Redesigning a minibinder against a BYS1 domain protein

The target was a BYS1 domain protein from Ophiocordyceps australis.

Target sequence: MVLFSLGLVVTAAAATAAHGTSVDKSNNKGFGYAQVVNECDFQLTVYSVGQFQRGPFYVETGSTWAEQMWRDPVAGGIAIKVLPKNNESDALGGAHTVFAYNANQPEGNLNYDLTNVFKPDVFAGHAMEMRAGPGCPVVYWPEGHATQSAGRACQGGVTSNLTLTICKDFD

Starting binder sequence: MSKIEIIVKDGIMHVKTDDESEEYNVEDLSNEEIIKLAKALAKKYLKSKFNLFVDQLEGGMEIHIHKV

A model of the two together, with the target as the first chain:
Amino acid sequence: MVLFSLGLVVTAAAATAAHGTSVDKSNNKGFGYAQVVNECDFQLTVYSVGQFQRGPFYVETGSTWAEQMWRDPVAGGIAIKVLPKNNESDALGGAHTVFAYNANQPEGNLNYDLTNVFKPDVFAGHAMEMRAGPGCPVVYWPEGHATQSAGRACQGGVTSNLTLTICKDFD
Amino acid sequence: MSKIEIIVKDGIMHVKTDDESEEYNVEDLSNEEIIKLAKALAKKYLKSKFNLFVDQLEGGMEIHIHKV
């Protein structure tokens, strides 16, 4: 049986929009940080996306962008968009990497994922590593793309940092 | 069924599951209302806890929903 399609007609109720740049400080207590480490020889552009998109944030070579992990009251999870700054004009419709997390409460479990959106893969040829707290599964992309699903979970992971490193050299 | 992919573009929500695809007109909905609709669909299809995140695109969004 196929699902019946609903012609959805939704009467929009007026709602007070949350401020797009505002962060509720009480929502972040005790959580670790989501971090993007730029080991590339080019700048990165970063956005942090829940119900609203925050950014752009620019990350110089050798620098780290961070936000304390949080839960969006509407979306739940946060998608961090990452791309080379030189590709910035295509950020909303062009190729980028999504580094996503769900910081679950009250159990403190962390779900995280890494995926490329649109082709060509935006960091093709550059190693990438997504690493959570001690004992959590690590995702390593030596060529900047997945060979298998990158979604991971870590019990208790919300109190440790979650780090994506772009252009991770191993010398 | 372990995940649902939702693409919203040009006022149309495209919902892709393992077996089916559906479309909904969301032209008059806010982003909050669209995300709430996606959560309702996820609850209906997955019947379990799920994780959701949103990737904002020019003229639309992608909503990713994964069974916990």

Every structure and binding outcome described here came from computation rather than experiment.

The first step was E32D+E33L, in the binder's first helix. Glu32 rested against the target's Val74, while Glu33 had no lasting contact. Predicted affinity was lower, and the pair was dropped. The model could not place this variant reliably, so the cause remained unclear.

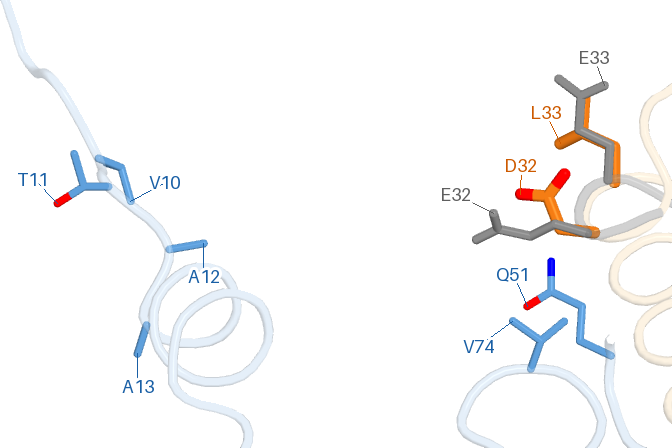
E32D+E33L with target Gln51 and Val74, showing old side chains in gray, new ones in orange and target residues in blue. Throughout, dashed lines are the polar contacts of just the one model drawn; the text counts only contacts that most of the models share.

Next came L52M, in the binder's fourth strand, where Leu52 touched target Ala75 and shared a backbone hydrogen bond with target Gly77. The calculation strongly favored it, making this the best design so far. Met52 kept both contacts and added a hydrogen bond from its backbone to target Asn102. Binder Glu32 also reached target Gln51, and binder Lys49 formed a salt bridge with target Glu107. Flexible, unbranched methionine may have let the strand settle more comfortably.

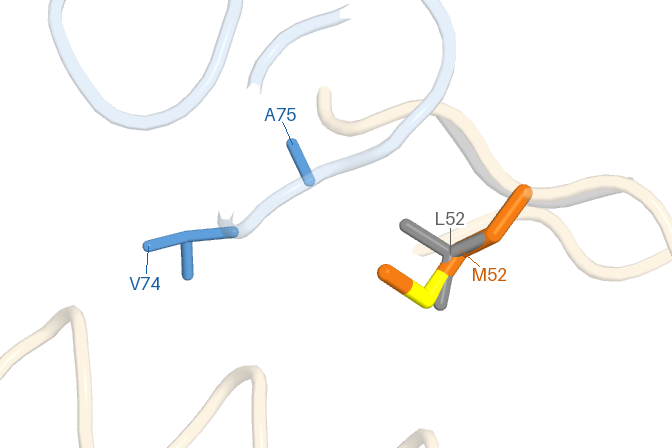
L52M beside target Val74 and Ala75.

N51T changed the neighboring strand residue, Asn51, which lay against target Asn102 and Asn111 and hydrogen-bonded to the latter. By the model, this variant was much less likely to bind. Threonine touched both residues but lost the hydrogen bond, and binder Met52 lost its bond to target Asn102. Asparagine's longer amide probably suited this polar patch better.

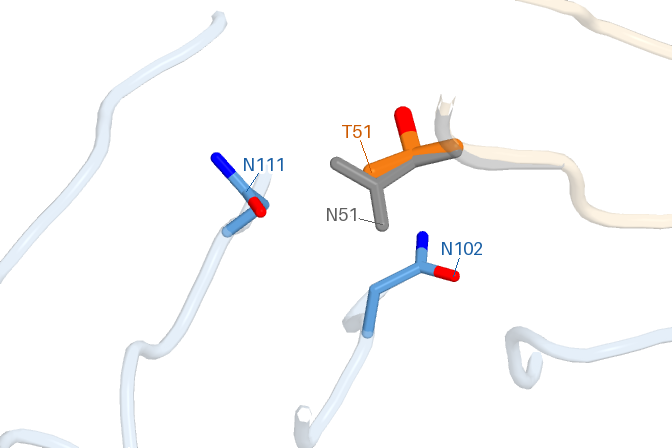
N51T with target Asn102 and Asn111, the old binder laid onto the new pose.

In the binder's fifth strand, E62R replaced a glutamate that only grazed target Val117. Predicted affinity was much lower. Arginine made fuller contact with Val117, but binder Asn51 switched its hydrogen bond from target Asn111 to Asn102, and binder Met52 lost its own bond to Asn102. Accommodating the long, positive side chain may have shifted the adjacent strand.

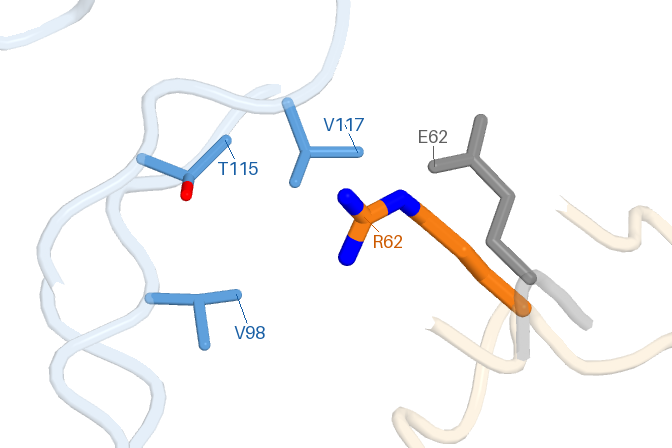
E62R with target Val98, Thr115 and Val117.

K49G+F53L+D55E+E58S altered the fourth strand and its flanking loops. On the binder, Lys49 paired with target Glu107, Phe53 covered target Gly77, Val98 and Ala100, and Glu58 contacted target Leu92. Asp55 made a salt bridge to target Lys81 and a hydrogen bond to target His96. The set was strongly disfavored by the calculation. No dependable bound arrangement emerged, and no single replacement could be blamed.

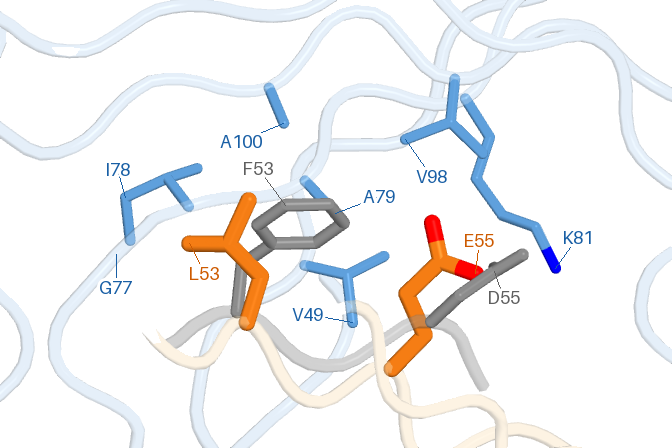
F53L+D55E with target Gly77, Lys81, Val98 and Ala100.

K39R swapped a helix lysine that hydrogen-bonded to the backbone of target Val74. Predicted affinity was about the same, and lysine stayed. Arginine made the same bond, presumably because either side chain can donate to a backbone carbonyl. The bond from binder Met52 to target Asn102 disappeared as other contacts formed, suggesting it was not essential.

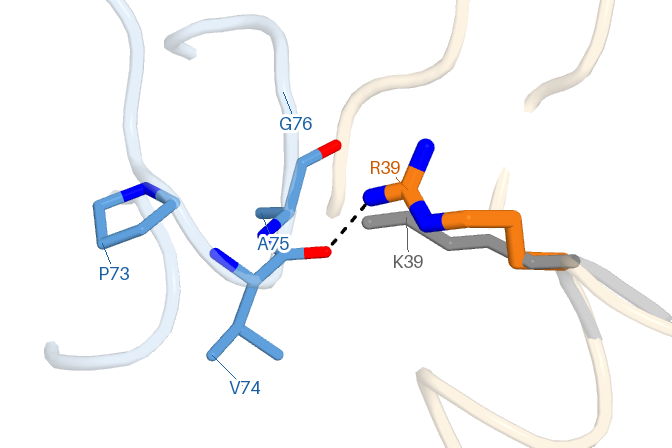
K39R beside target Pro73, Val74, Ala75 and Gly76.

The next step combined I35W+D55H+Q56N+E58L. Ile35, in the helix, sat against target Gln51 and Val74, while Asp55 held target Lys81 and His96. Gln56 touched target Val49 and Gln53 and hydrogen-bonded to target Gln51 and Lys81, and Glu58 met target Leu92. The model judged binding much less likely and found no convincing placement. Tryptophan's bulk or the loss of aspartate's charge could have contributed.

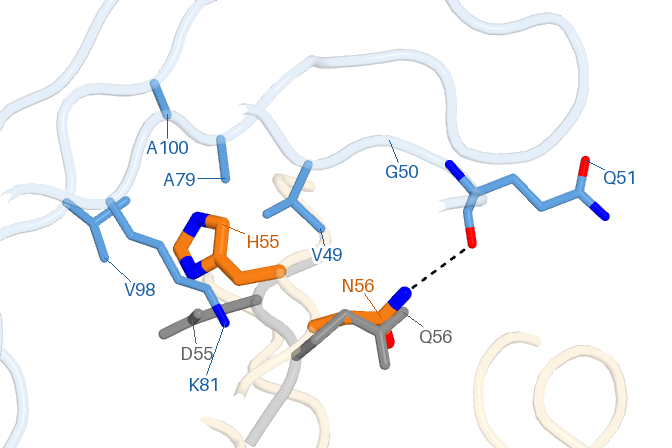
Q56N+D55H with target Val49, Gln51, Lys81 and Val98.

F53Y+V68Q added a hydroxyl to the binder ring lying over target Gly77, Val98 and Ala100, and replaced the terminal valine, which had no regular partner. Predicted affinity was higher, and both were carried forward. Tyr53 kept the ring contacts and hydrogen-bonded to target Asp113, while binder Gln68 and Asn51 each bonded to target Asn104. Tyrosine seemed to suit a nonpolar patch with an acidic rim, although either replacement could have supplied the gain.

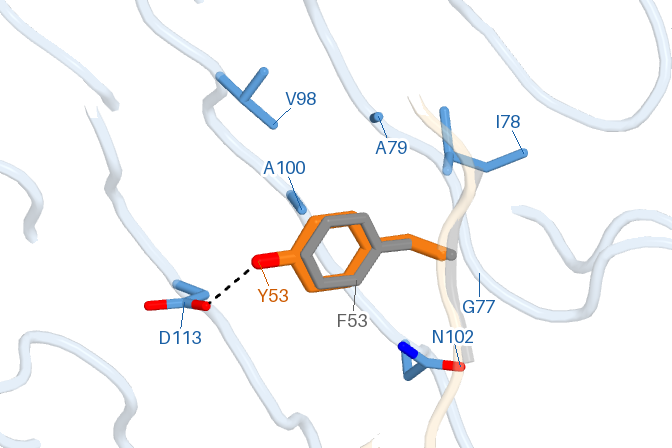
F53Y with target Gly77, Val98, Ala100 and Asp113.

Y53D+E62R exchanged that tyrosine, along with the binder glutamate at the edge of target Val117. The calculation disfavored the pair by a wide margin and left the binder's position uncertain. Aspartate would remove the ring and put a negative charge near target Asp113, but E62R had already been costly alone.

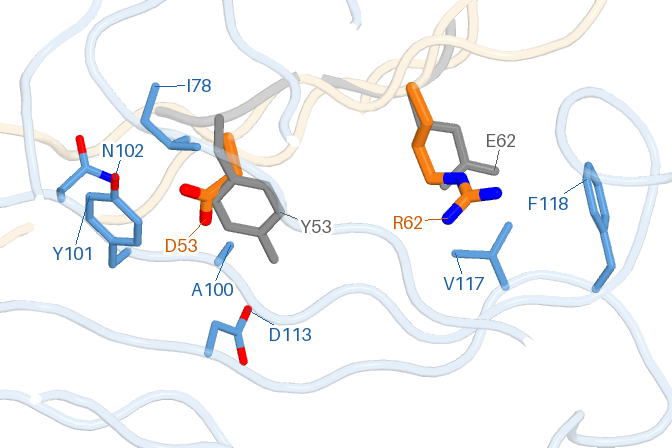
Y53D+E62R laid onto the earlier design's pose, with target Ala100, Asp113 and Val117.

E32K+Y53F+V54I+Q68I followed. Binder Glu32, Tyr53 and Gln68 hydrogen-bonded to target Gln51, Asp113 and Asn104 respectively, while Val54 brushed target Val49, Gly50, Ala75 and Ala79. Predicted affinity fell sharply. Giving up several hydrogen bonds together was a plausible cause, but there was no trustworthy complex to inspect.

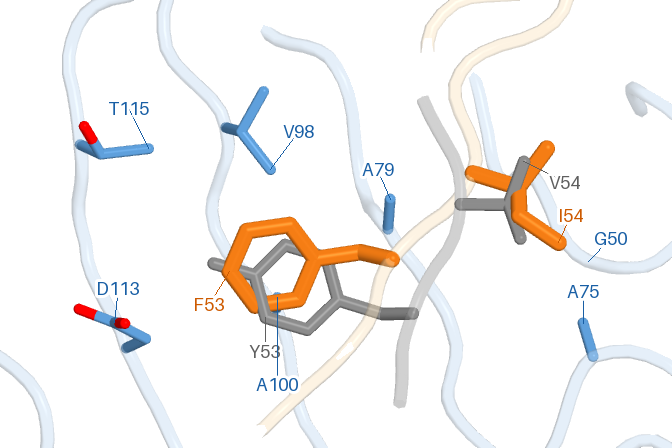
Y53F+V54I with target Ala75, Val98, Ala100 and Asp113.

N31K changed a residue in the binder's first helix that had no persistent contact with the target. Binding was less likely, by the model, so asparagine stayed. Lysine found no partner either, and the contacts did not explain the result.

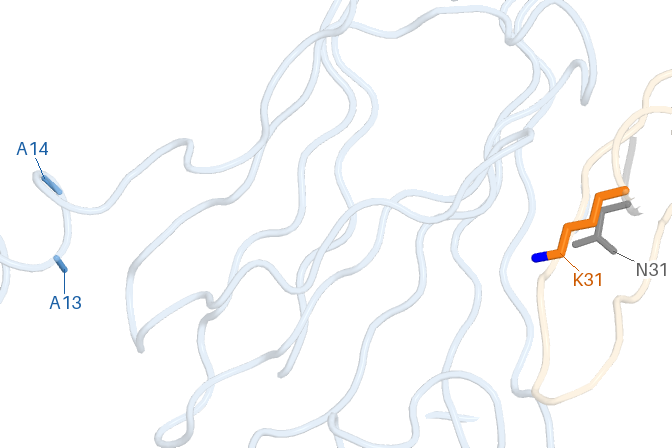
N31K with target Ala13 and Ala14.

K36L+Q56L+I65A+H66T spanned the helix and the fourth and fifth strands. Lys36 and Ile65 had no stable target contacts, and His66 only skimmed target Asp113. Gln56 touched target Val49 and hydrogen-bonded to the backbone of target Gln51. The calculation favored this combination, which became the best design so far. Leu36 reached target Val74. Leu56 gave up the Gln51 bond but lay against target Val49, Phe52 and Gln53, keeping its backbone bond to target Lys81. The added nonpolar contact probably helped, since binder Ala65 and Thr66 did not engage the target, but no replacement was tested separately.

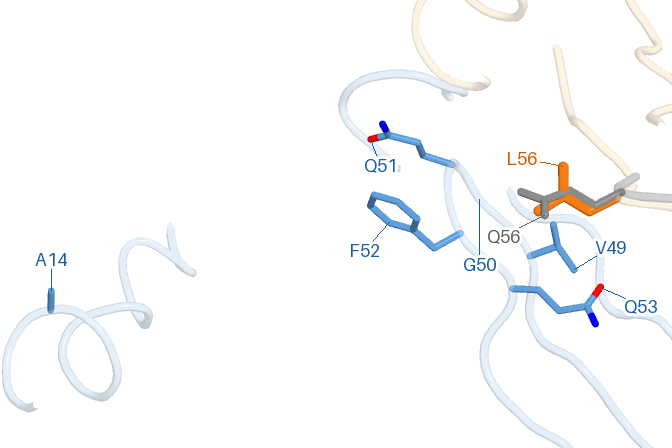
Q56L with target Val49, Gln51, Phe52 and Gln53.

I35F+E62V enlarged the helix isoleucine that met target Gln51 and Val74 and shortened the glutamate near target Val117. Modelled affinity was far lower, with no reliable docking. A rigid ring may have crowded the target's loops, as tryptophan might have earlier, though both aromatics came with other replacements.

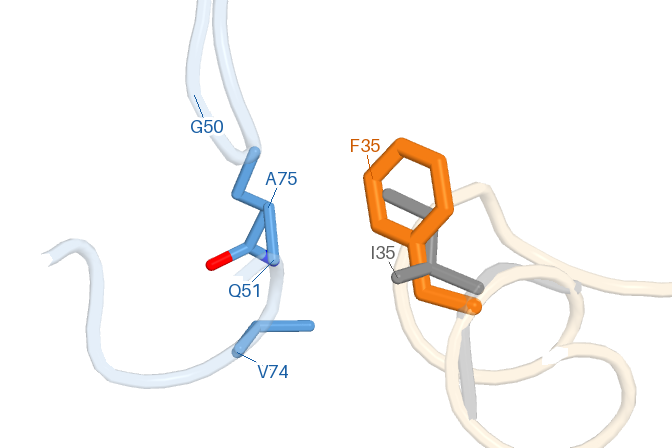
I35F laid onto the earlier design's pose, with target Gln51 and Val74.

E62Q removed the charge from the same glutamate, still only marginally in touch with target Val117. The calculation had no real preference, and glutamate was retained. Glutamine lightly brushed target Val117 and Phe118. The negative charge therefore seemed dispensable, pointing to size or positive charge as arginine's earlier problem.

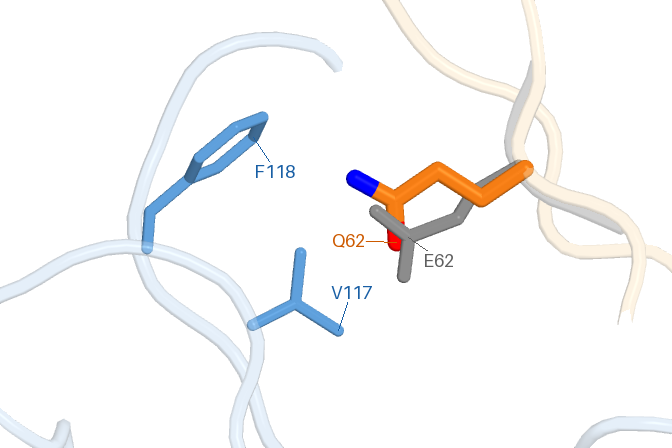
E62Q beside target Val117 and Phe118.

In M52S+D55E+L57V+Q68I, the outgoing binder residues were Met52 against target Ala75, Asp55 at target Lys81 and His96, Leu57 against target Phe118, and Gln68, by now only just reaching target Asn104. The variant was much less likely to bind, according to the model. Ser52 preserved the backbone bonds, but Glu55 lost the salt bridge despite its charge, and Val57 fell short of Phe118. Binder Tyr53 also lost its bond to target Asp113. Side-chain length along this strand appeared to matter.

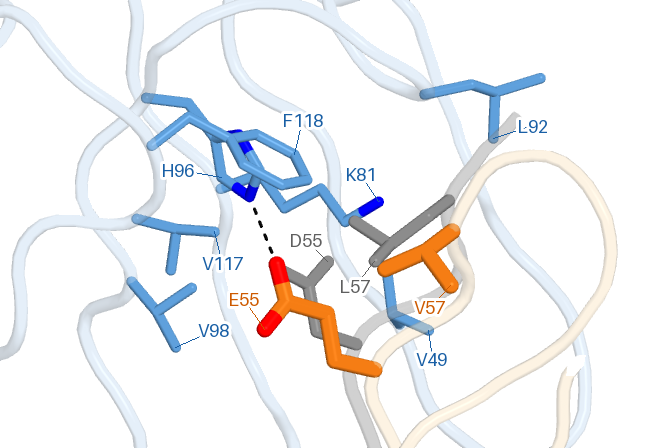
D55E+L57V with target Lys81, Leu92, His96 and Phe118.

E32L+D55T replaced two binder acids, Glu32 against target Gln51 and Val74, and Asp55 against target Lys81, His96 and Val98. Predicted affinity was much lower. Leu32 kept only Val74, Thr55 made neither the Lys81 salt bridge nor the His96 hydrogen bond, and binder Tyr53 parted from target Asp113. Losing the aspartate was a likely cause, though it was not isolated.

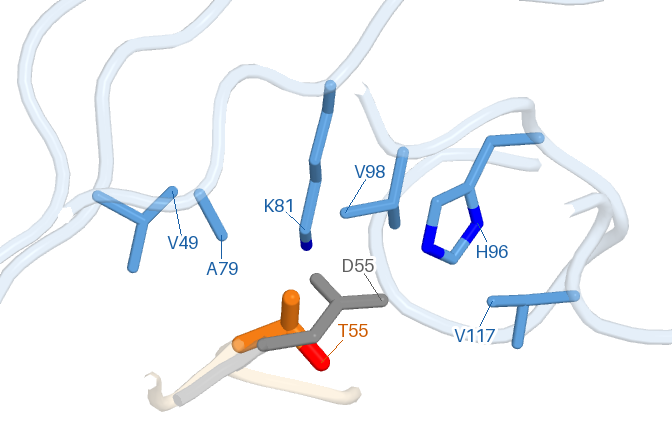
D55T with target Lys81, His96 and Val98.

Y53R put a positive side chain where tyrosine covered target Gly77, Val98 and Ala100 and bonded to target Asp113. It was heavily disfavored by the calculation, which gave no credible bound structure. Arginine could in principle pair with Asp113, but it was probably a poor substitute for a ring on the nonpolar surface.

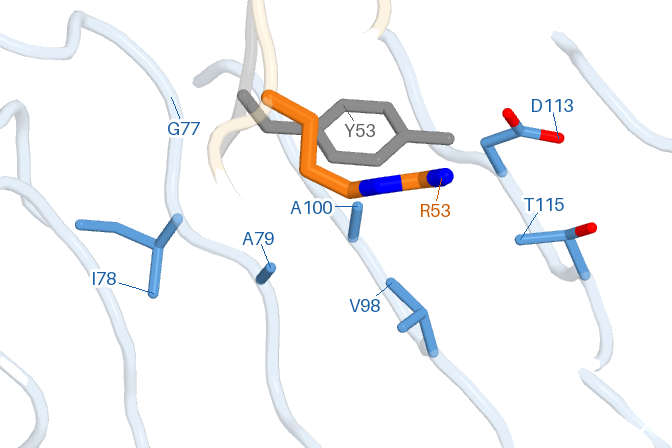
Y53R laid onto the earlier design's pose, with target Val98, Ala100 and Asp113.

E32K reversed the charge of the helix residue resting on target Gln51 and Val74. Predicted affinity was essentially unchanged, and glutamate stayed. Lysine touched the same residues, suggesting that this contact depended little on charge.

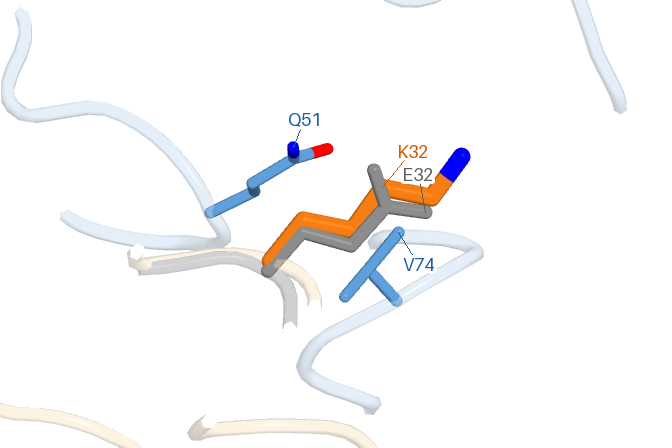
E32K beside target Gln51 and Val74.

The best design overall carried K36L+L52M+F53Y+Q56L+I65A+H66T+V68Q. Its predicted affinity was much higher than that of the starting binder, and its interface was modelled with confidence.

Final binder sequence: MSKIEIIVKDGIMHVKTDDESEEYNVEDLSNEEIILLAKALAKKYLKSKFNMYVDLLEGGMEIHATKQ

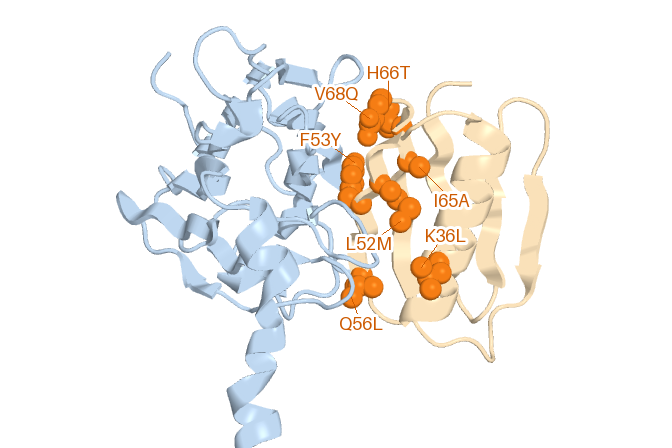
The whole final complex, with the target in pale blue, the binder in pale orange and side chains that differ from the start as orange spheres.

The predictions favored a binder whose fourth strand carried most of the interface, with backbone hydrogen bonds to target Gly77 and Lys81. Along that strand they preferred asparagine at 51 for target Asn111, and methionine at 52 beside target Ala75, the only replacement favored on its own. Position 53 suited an aromatic ring over target Val98 and Ala100, with tyrosine also reaching target Asp113, which formed a salt bridge with binder Lys3. Evidence from combined replacements supported aspartate at 55 for target Lys81 and His96, leucine at 56 for target Val49 and Phe52, and leucine at 57 for target Phe118.

On the helix, the favored design surrounded target Val74 with aliphatic side chains at 35 and 36 and offered its backbone a donor at 39, where lysine and arginine were comparable. Position 32 accepted glutamate or lysine, and strand position 62 accepted glutamate or glutamine. The calculations argued directly against lysine at 31, threonine at 51 and arginine at 53 or 62. Less certainly, they argued against aromatic bulk at 35 and against any of the tested substitutes for the binder's Asp55, even glutamate.